Changing an antibody Fv against a phage tail assembly chaperone

The starting design is an antibody Fv modelled across the helices and loops of a tail assembly chaperone from Caudoviricetes, possibly just one domain of it. Every structure and effect on binding here is a computational call, with nothing measured.

Target: MKNLVGKRVEKSVDFVGDQVVIRKLSVSEVMEVQKLVAEHGGVKEGDDPSNPMALVRGVIRLGVNGADELTDEDFDTFPIDELNTLVSAVLAFSGIGEEAAKEAEGN

Starting design: VH: QVQLKESGPGLVAPSQSLSITCTVSGFSLSDYSMNWVRQPPGKGLEWLGMIESSGTTYYNSALKSRLSISKDNSKSQVFLKMNSLHTDDTARYYCARDYFFIIAYWGQGTTLTVSS VL: DIQMTQSPASLSASVGETVTITCRASGNIVGLLAWYQQKQGKSPQLLVYYAKKLLDGVPSRFSGSGSGTQYSLKINSLQPEDFGSYYCQHSLGESATFGGGTKLEIK

Computed backbone of the complex, before any changes:
């Protein structure tokens, strides 16, 4: 079992007309996501909740291979909905937002 | 200023089709996903489906055989089509803007009555 | 898909009381949960997003809490204008789910 420490479960997903590799989040990374959600989404008066880009960037840096090297400015070059879809793919791959029985169906 | 407004036929006979239009302003449909939600009289909110900025659609699995969502980015309009209407489809229909897992902006809704 | 179990379905309370409404998710949603107030004949209005962030203009007597699968909305010192219906909501990726709702009536 010790020889498996640090091994990642991965898959490829579409992003901006190409492929990226996402990783299933570890227990500690799920805890970090919970912290990101709790801390981000600041307050803006008027017609919006705050822009949660720190949350979006944080999840992608945890769950997408090579994304930890991206600058905040690099993230700003991507369409918002592509980033949101990628966040959703990382979280769903990690069992977040899914019933536990769904993964057991794979037999 | 973000604004959403639904418009539809009001009254439709059973077995016919519904078309409701959501007209938006203050943002671009090329940047945001849009949701459709309905509420039967005296009952709770039911999500119907969504359209992503890319045009990809997702539907409530119980209703997906009867639903179609489309949009026209140049007209700032999102369309909900529902076929084979039943009296149980009587509800207030809302469009709403999704942004990073938050639905903060709702239209005022439009009422559909399905009756003979 | 996530199932959201909201309780109670209805609640009567006096002005000045503190009330709590709960939502249980069928899987971990990491705080990606919103609370809405709906007054009769009106659109739902966002109160709380990301489980505990109050939208600007929402009175501070409202508070959201929870993590993982268990979430709550608390209304301290209930006021006459607080009666109406309340919904929790989670969305991620390909779907969204509302709780069944709570009708809050003033005694």
């Amino acid at each position: 079992m010790k020889n498996l420490v640090g091994k990642r479960v991965e898959k490829s997903v579409d992003f901006v007309g190409d492929q990226v590799v996402i990783r299933k989040l570890s227990v500690s990374e799920v805890m970090e996501v919970q912290k990101l959600v709790a801390e981000h989404g600041g307050v803006k008066e008027g017609d919006d909740p705050s822009n949660p880009m720190a949350l979006v960037r944080g999840v992608i840096r945890l769950g997408v291979n090579g994304a930890d090297e991206l600058t905040d400015e690099d993230f700003d070059t991507f369409p918002i909905d592509e980033l949101n879809t990628l966040v959703s793919a990382v979280l769903a791959f990690s069992g977040i937002g899914e019933e536990a029985a769904k993964e057991a169906e794979g037999n | 200023q973000v604004q959403l407004k639904e418009s539809g036929p009001g009254l439709v006979a059973p077995s016919q089709s519904l078309s409701i239009t959501c007209t938006v302003s203050g943002f671009s449909l090329s940047d945001y996903s849009m949701n459709w939600v309905r509420q039967p009289p005296g009952k709770g909110l039911e999500w119907l489906g969504m359209i992503e900025s890319s045009g990809t659609t997702y539907y409530n699995s119980a209703l997906k055989s009867r639903l179609s969502i489309s949009k026209d980015n140049s007209k700032s309009q999102v369309f909900l089509k529902m076929n084979s209407l039943h009296t149980d489809d009587t509800a207030r229909y809302y469009c709403a803007r999704d942004y990073f897992f938050i639905i903060a902006y709702w239209g005022q809704g439009t009422t559909l009555t399905v009756s003979s | 898909d996530i199932q959201m179990t909201q309780s109670p379905a209805s609640l009567s309370a006096s002005v000045g009381e503190t009330v709590t409404i709960t939502c249980r998710a069928s899987g971990n949603i990491v705080g990606l949960l919103a609370w809405y107030q709906q007054k009769q004949g009106k659109s739902p209005q966002l109160l709380v997003y990301y489980a505990k962030k109050l939208l600007d203009g929402v009175p501070s007597r409202f508070s959201g809490s929870g993590s993982g699968t268990q979430y709550s909305l608390k209304i301290n010192s209930l006021q006459p204008e607080d009666f109406g219906s309340y919904y929790c909501q989670h969305s991620l990726g390909e779907s969204a789910t509302f709780g069944g709702g709570t009708k809050l009536e003033i005694k």

Numbering is sequential along each chain. Binder residues carry HC (heavy chain) or LC (light chain), and unmarked residues are the target's.

In CDR-H3, HC Phe100 and HC Phe101 lie against a helical surface including Val56, Ile80 and Val87, while HC Arg97 forms a salt bridge with Asp48. CDR-H2 hydrogen bonds to Asp81 and Thr85. The light chain covers Val33, Val37, Leu91 and Ile96, and both chains meet the loop residue Pro49.

Trial 1. The changes are LC L32T + LC L55N. LC Leu32 rests on Val37, and LC Leu55 on Pro49. Relative to the running best, still the starting design, the pair is predicted to bind far worse. The variant has no reliable placement, so its contacts are unknown. Smaller, polar side chains plausibly cover these nonpolar spots poorly, though either change could be responsible.

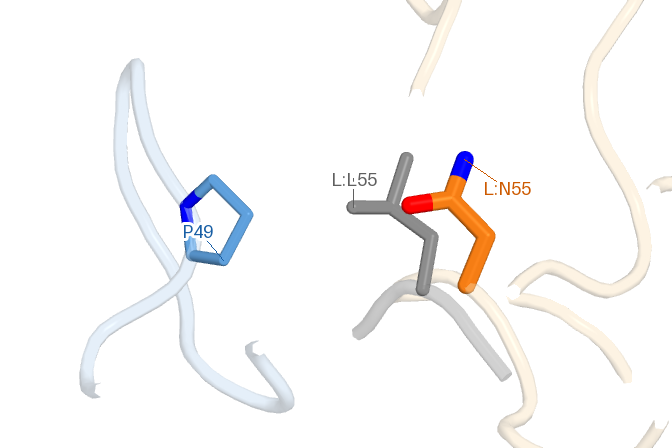
LC L55N beside Pro49, with the old side chain gray, the new one orange and target residues blue. The close-ups each come from a single predicted structure, whose polar contacts are dashed; the text goes by what most predictions agree on, which may be fewer bonds.

Trial 2. LC G31V adds a side chain in CDR-L1, where the glycine just grazes Val37. If we introduce it, the prediction is much looser binding. No trustworthy pose emerges. Since this change stands alone, the position itself looks sensitive: valine may crowd the nearby helix or strain a backbone shape that glycine adopts easily.

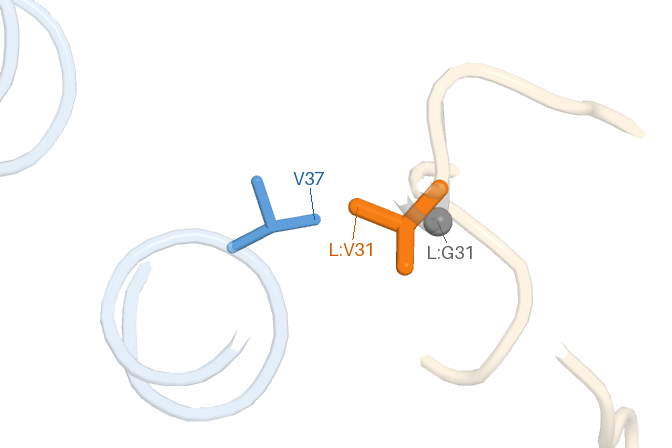
LC G31V near Val37, with the variant laid onto the earlier design's pose.

Trial 3. In HC Y105R + LC V30F, the original tyrosine hydrogen bonds to the backbone of Asp47, and the valine nestles against Val33, Gln34 and Ile96. In summary, predicted binding heads sharply downward. The complex is too uncertain to read. Phenylalanine may be too bulky for the valine's niche, or arginine may fail to replace the tyrosine's bond.

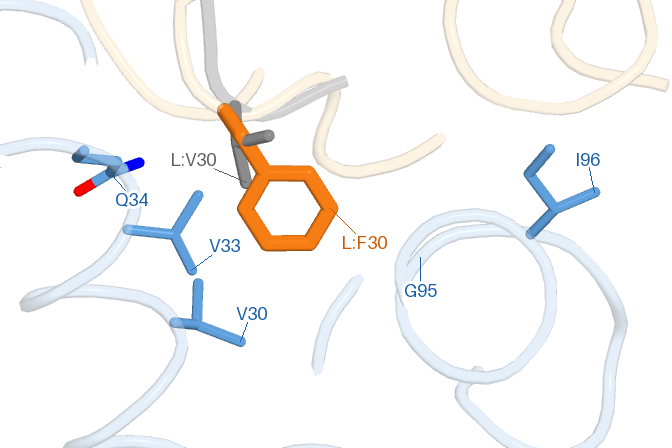
LC V30F with the target's Val30, Val33, Gln34 and Ile96.

Trial 4. Next is HC D31M + LC V30A + LC L92D. HC Asp31 brushes Ile80, LC Val30 fills its niche, and LC Leu92 lies against Ser88, Leu91 and Ile96. The combination is expected to weaken binding greatly. It yields no dependable structure. Alanine offers less hydrophobic surface and aspartate would put a charge against greasy neighbours, so both are suspects, but neither is isolated.

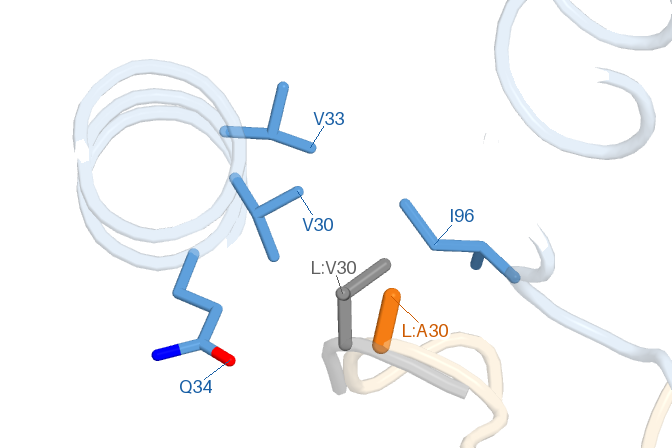
LC V30A near Val33, Gln34 and Ile96, with the variant laid onto the earlier design's pose.

Trial 5. HC I102L + LC G31S alters an isoleucine touching Pro49 and the glycine near Val37. Relative to the running best, this variant is predicted to bind worse. Its placement is uncertain. Together with trial 2, it suggests that LC position 31 has little tolerance for a side chain, although the leucine's different branching could also contribute.

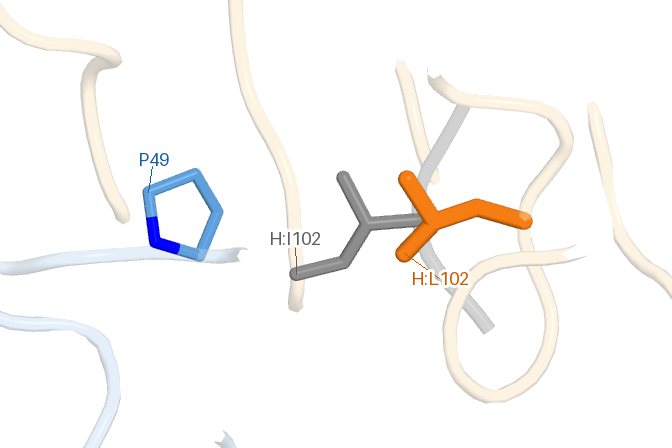
HC I102L beside Pro49.

Trial 6. With HC S54N + LC V30T, the old residues are a serine at the edge of Asp81 and the valine against Val33, Gln34 and Ile96. Introducing both gives much looser predicted binding. The Fv finds no convincing position. Threonine has nearly valine's shape, so its hydroxyl may be unwelcome in that mostly nonpolar niche, but the asparagine could equally be at fault.

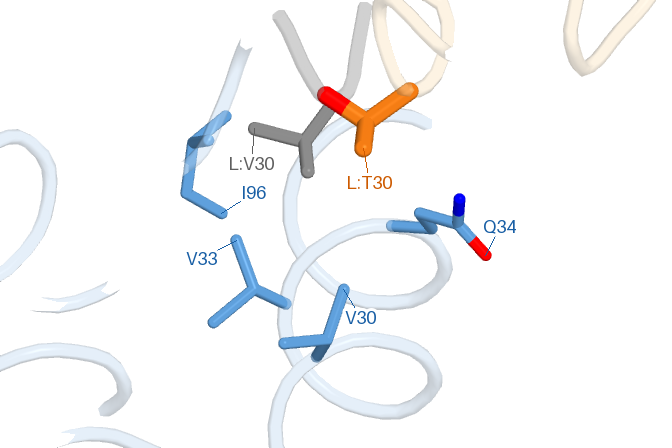
LC V30T with the target's Val30, Val33, Gln34 and Ile96.

Trial 7. HC S54R + LC L32S replaces the serine that skims Asp81 and the leucine on Val37. The computed direction for binding is steeply downward. There are no reliable contacts to inspect. Arginine might seem suited to an acidic neighbourhood, but it may not fit, or any benefit may be swamped by losing the leucine, as trial 1 hints.

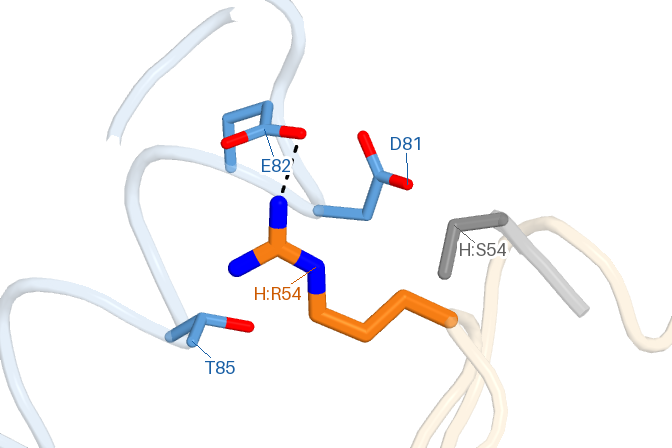
HC S54R near Asp81, Glu82 and Thr85.

Trial 8. Here we have HC F100W + LC L32F + LC L92I. HC Phe100 touches Pro52, Met53, Val56, Ile80 and Asn84, while the leucines cover Val37 and the Ser88, Leu91 and Ile96 patch, respectively. The set is expected to leave binding about as is, and is not kept. HC Trp100 gives up Met53 but reaches Leu83 and Val87. LC Phe32 keeps Val37 and adds Leu55 and Leu91, LC Ile92 meets Ile96 and Gly97, and HC Phe101 gains Leu91. These sites seem to accept other hydrophobic shapes without net benefit.

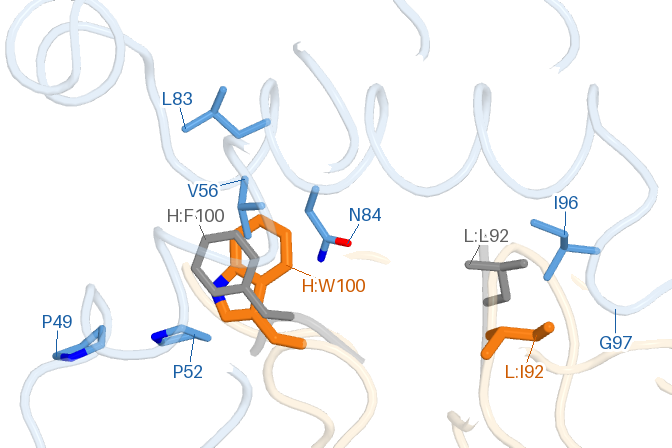
HC F100W + LC L92I with Pro52, Val56, Leu83, Asn84, Ile96 and Gly97.

Trial 9. LC L92I now appears alone, replacing the leucine against Ser88, Leu91 and Ile96. Relative to the running best, it is predicted to bind about the same, so the starting design stays. Isoleucine retains Leu91 and Ile96 and trades Ser88 for Gly97, apparently an even exchange between similarly greasy side chains.

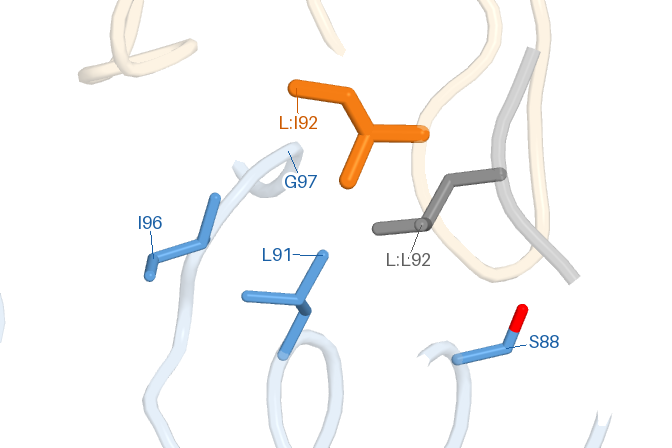
LC L92I among Ser88, Leu91, Ile96 and Gly97.

Trial 10. HC S53Y + LC V30Q changes a serine hydrogen bonded to Asp81 and, again, the valine beside Val33 and Ile96. With these in place, we expect far looser binding. No credible pose results. Tyrosine may crowd Asp81, and glutamine is long and polar for the valine's niche. Every LC Val30 replacement so far accompanies a large predicted loss, though always alongside other changes.

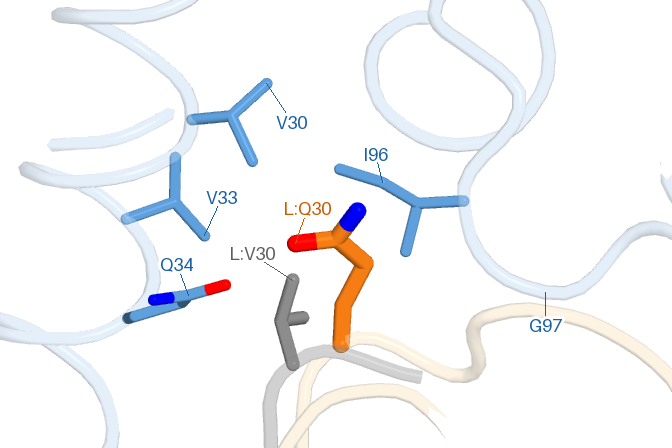
LC V30Q near Val33, Gln34, Ile96 and Gly97, with the variant laid onto the earlier design's pose.

Trial 11. The changes are HC E52R + LC L92I + LC S95I. HC Glu52 hydrogen bonds to Thr85, LC Leu92 occupies its usual patch, and LC Ser95 makes no consistent contact. In summary, predicted binding moves upward, and this becomes the running best. HC Arg52 lies against Asp81, LC Ile92 touches Leu91 and Gly97, and LC Ile95 has no stable partner. Since LC L92I alone is predicted to be neutral, the charge reversal near acidic Asp81 is an attractive explanation, but an indirect effect of LC S95I remains possible.

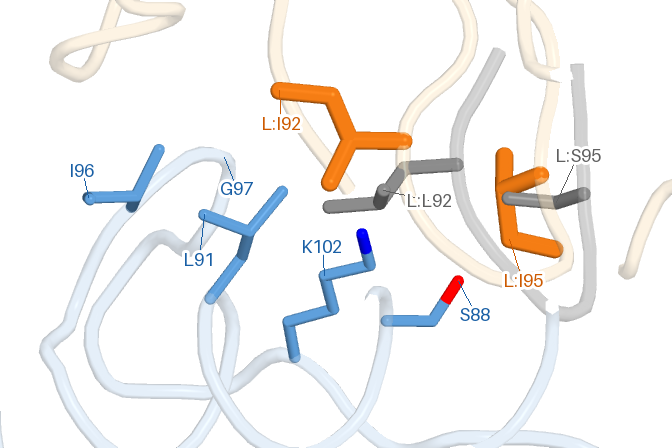
LC L92I + LC S95I with Ser88, Leu91, Ile96, Gly97 and Lys102.

Trial 12. HC D31V + LC L54S replaces the aspartate brushing Ile80 and a leucine with no regular target contact. This is expected to leave binding essentially unchanged, and is not carried forward. HC Val31 settles against Ile80 and makes a backbone-to-backbone hydrogen bond with Asp81, while the backbone of LC Ser54 bonds to Lys44. The contacts do not explain why these additions bring no gain.

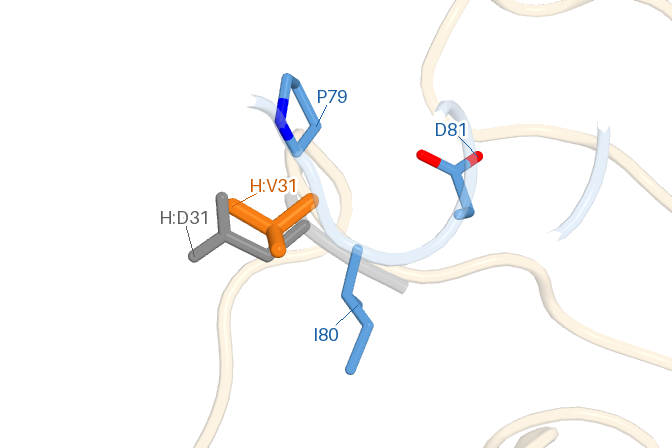
HC D31V near Pro79, Ile80 and Asp81, with the old binder laid onto the new pose.

Trial 13. HC S53G removes a side chain from a residue that touches and hydrogen bonds to Asp81. Relative to the running best, it is predicted to bind better, and it is kept. HC Gly53 bonds to Asp81 through its backbone, while HC Arg52 loses its contact there. Glycine may let the loop settle more comfortably against the aspartate, which would also fit the tyrosine result in trial 10.

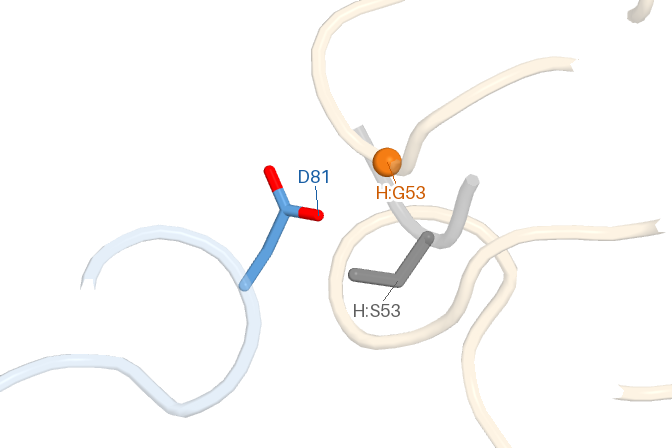
HC S53G beside Asp81.

Trial 14. In HC Y58N + HC I102V, the tyrosine has no lasting target contact, and the isoleucine by now only skims Pro49 and Ser50. If we introduce both, the prediction is tighter binding, giving a new running best. HC Asn58 has no regular partner either, and HC Val102 grazes Pro49. Elsewhere LC His90 gains Gly97, while HC Phe100 loses Leu83, LC Ile2 loses Glu98 and LC Tyr49 loses its bond to the Gly42 backbone. A subtle reseating is possible, but these contacts offer no clear explanation.

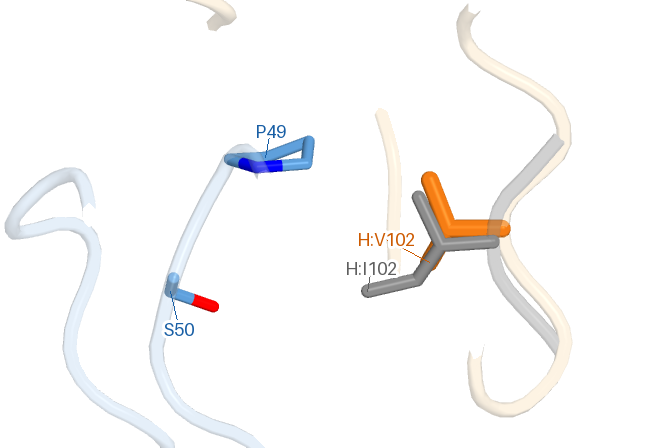
HC I102V near Pro49 and Ser50.

Trial 15. HC S30T + HC Y32D + LC E94L alters a serine barely reaching Asp81, a tyrosine hydrogen bonded to Asp48 and a glutamate with no consistent partner. Predicted binding shows no real movement, so the running best stands. HC Thr30 still grazes Asp81, HC Asp32 loses hold of the target, and LC Leu94 meets Ser88. The HC Arg97 salt bridge disappears, perhaps because the new aspartate repels Asp48. HC Tyr99 trades Asp48 and Pro52 for Val43, and HC Phe101 gains Asn84. Gains and losses may cancel.

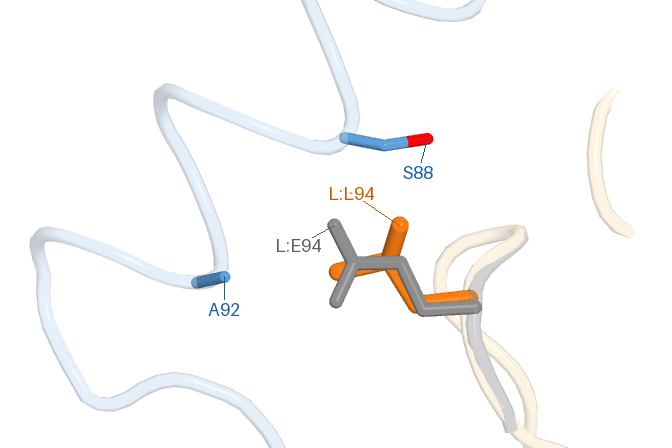
LC E94L beside Ser88 and Ala92.

The overall best is the trial 14 design, carrying HC E52R + HC S53G + HC Y58N + HC I102V + LC L92I + LC S95I. It is predicted to bind far better than the start, with a confidently modelled interface.

Final design: VH: QVQLKESGPGLVAPSQSLSITCTVSGFSLSDYSMNWVRQPPGKGLEWLGMIRGSGTTNYNSALKSRLSISKDNSKSQVFLKMNSLHTDDTARYYCARDYFFVIAYWGQGTTLTVSS VL: DIQMTQSPASLSASVGETVTITCRASGNIVGLLAWYQQKQGKSPQLLVYYAKKLLDGVPSRFSGSGSGTQYSLKINSLQPEDFGSYYCQHSIGEIATFGGGTKLEIK

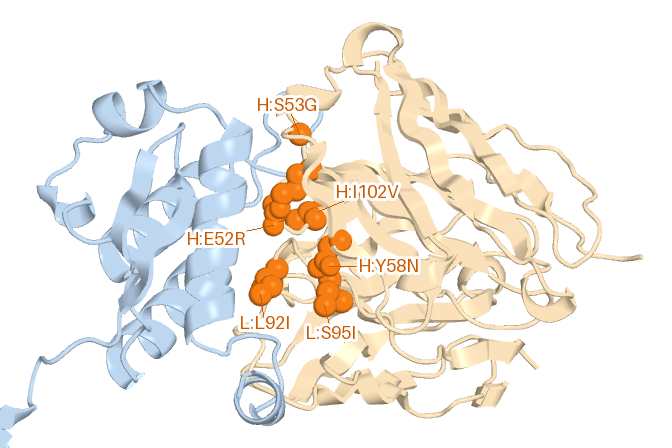
The whole final complex, with the target pale blue, the binder pale orange and side chains that differ from the start as orange spheres.

The predictions favor hydrophobic cover for this target's helices. That means aromatics at HC 100 and HC 101 over Val56, Ile80 and Val87, valine at LC 30 against Val33 and Ile96, leucine or phenylalanine at LC 32 on Val37, and leucine or isoleucine at LC 92 by Leu91. Around Pro49, the best design retains LC Tyr49 and LC Leu55.

Among the polar contacts, they favor glycine at HC 53 near Asp81 and, less certainly, arginine at HC 52, which ends up touching Thr85 and hydrogen bonding to Ser88. HC Tyr32, HC Arg97 and HC Tyr105 hold the acidic Asp47 and Asp48 loop, although trial 15 suggests the bonds to Asp48 can be traded away.

The clearest thing to avoid is bulk at LC Gly31. Replacing LC Val30 or HC Ser54, or putting polar residues at LC 32, LC 55 or LC 92, also looks risky, though that evidence comes from combined changes. Extra contacts alone do not guarantee better predicted binding.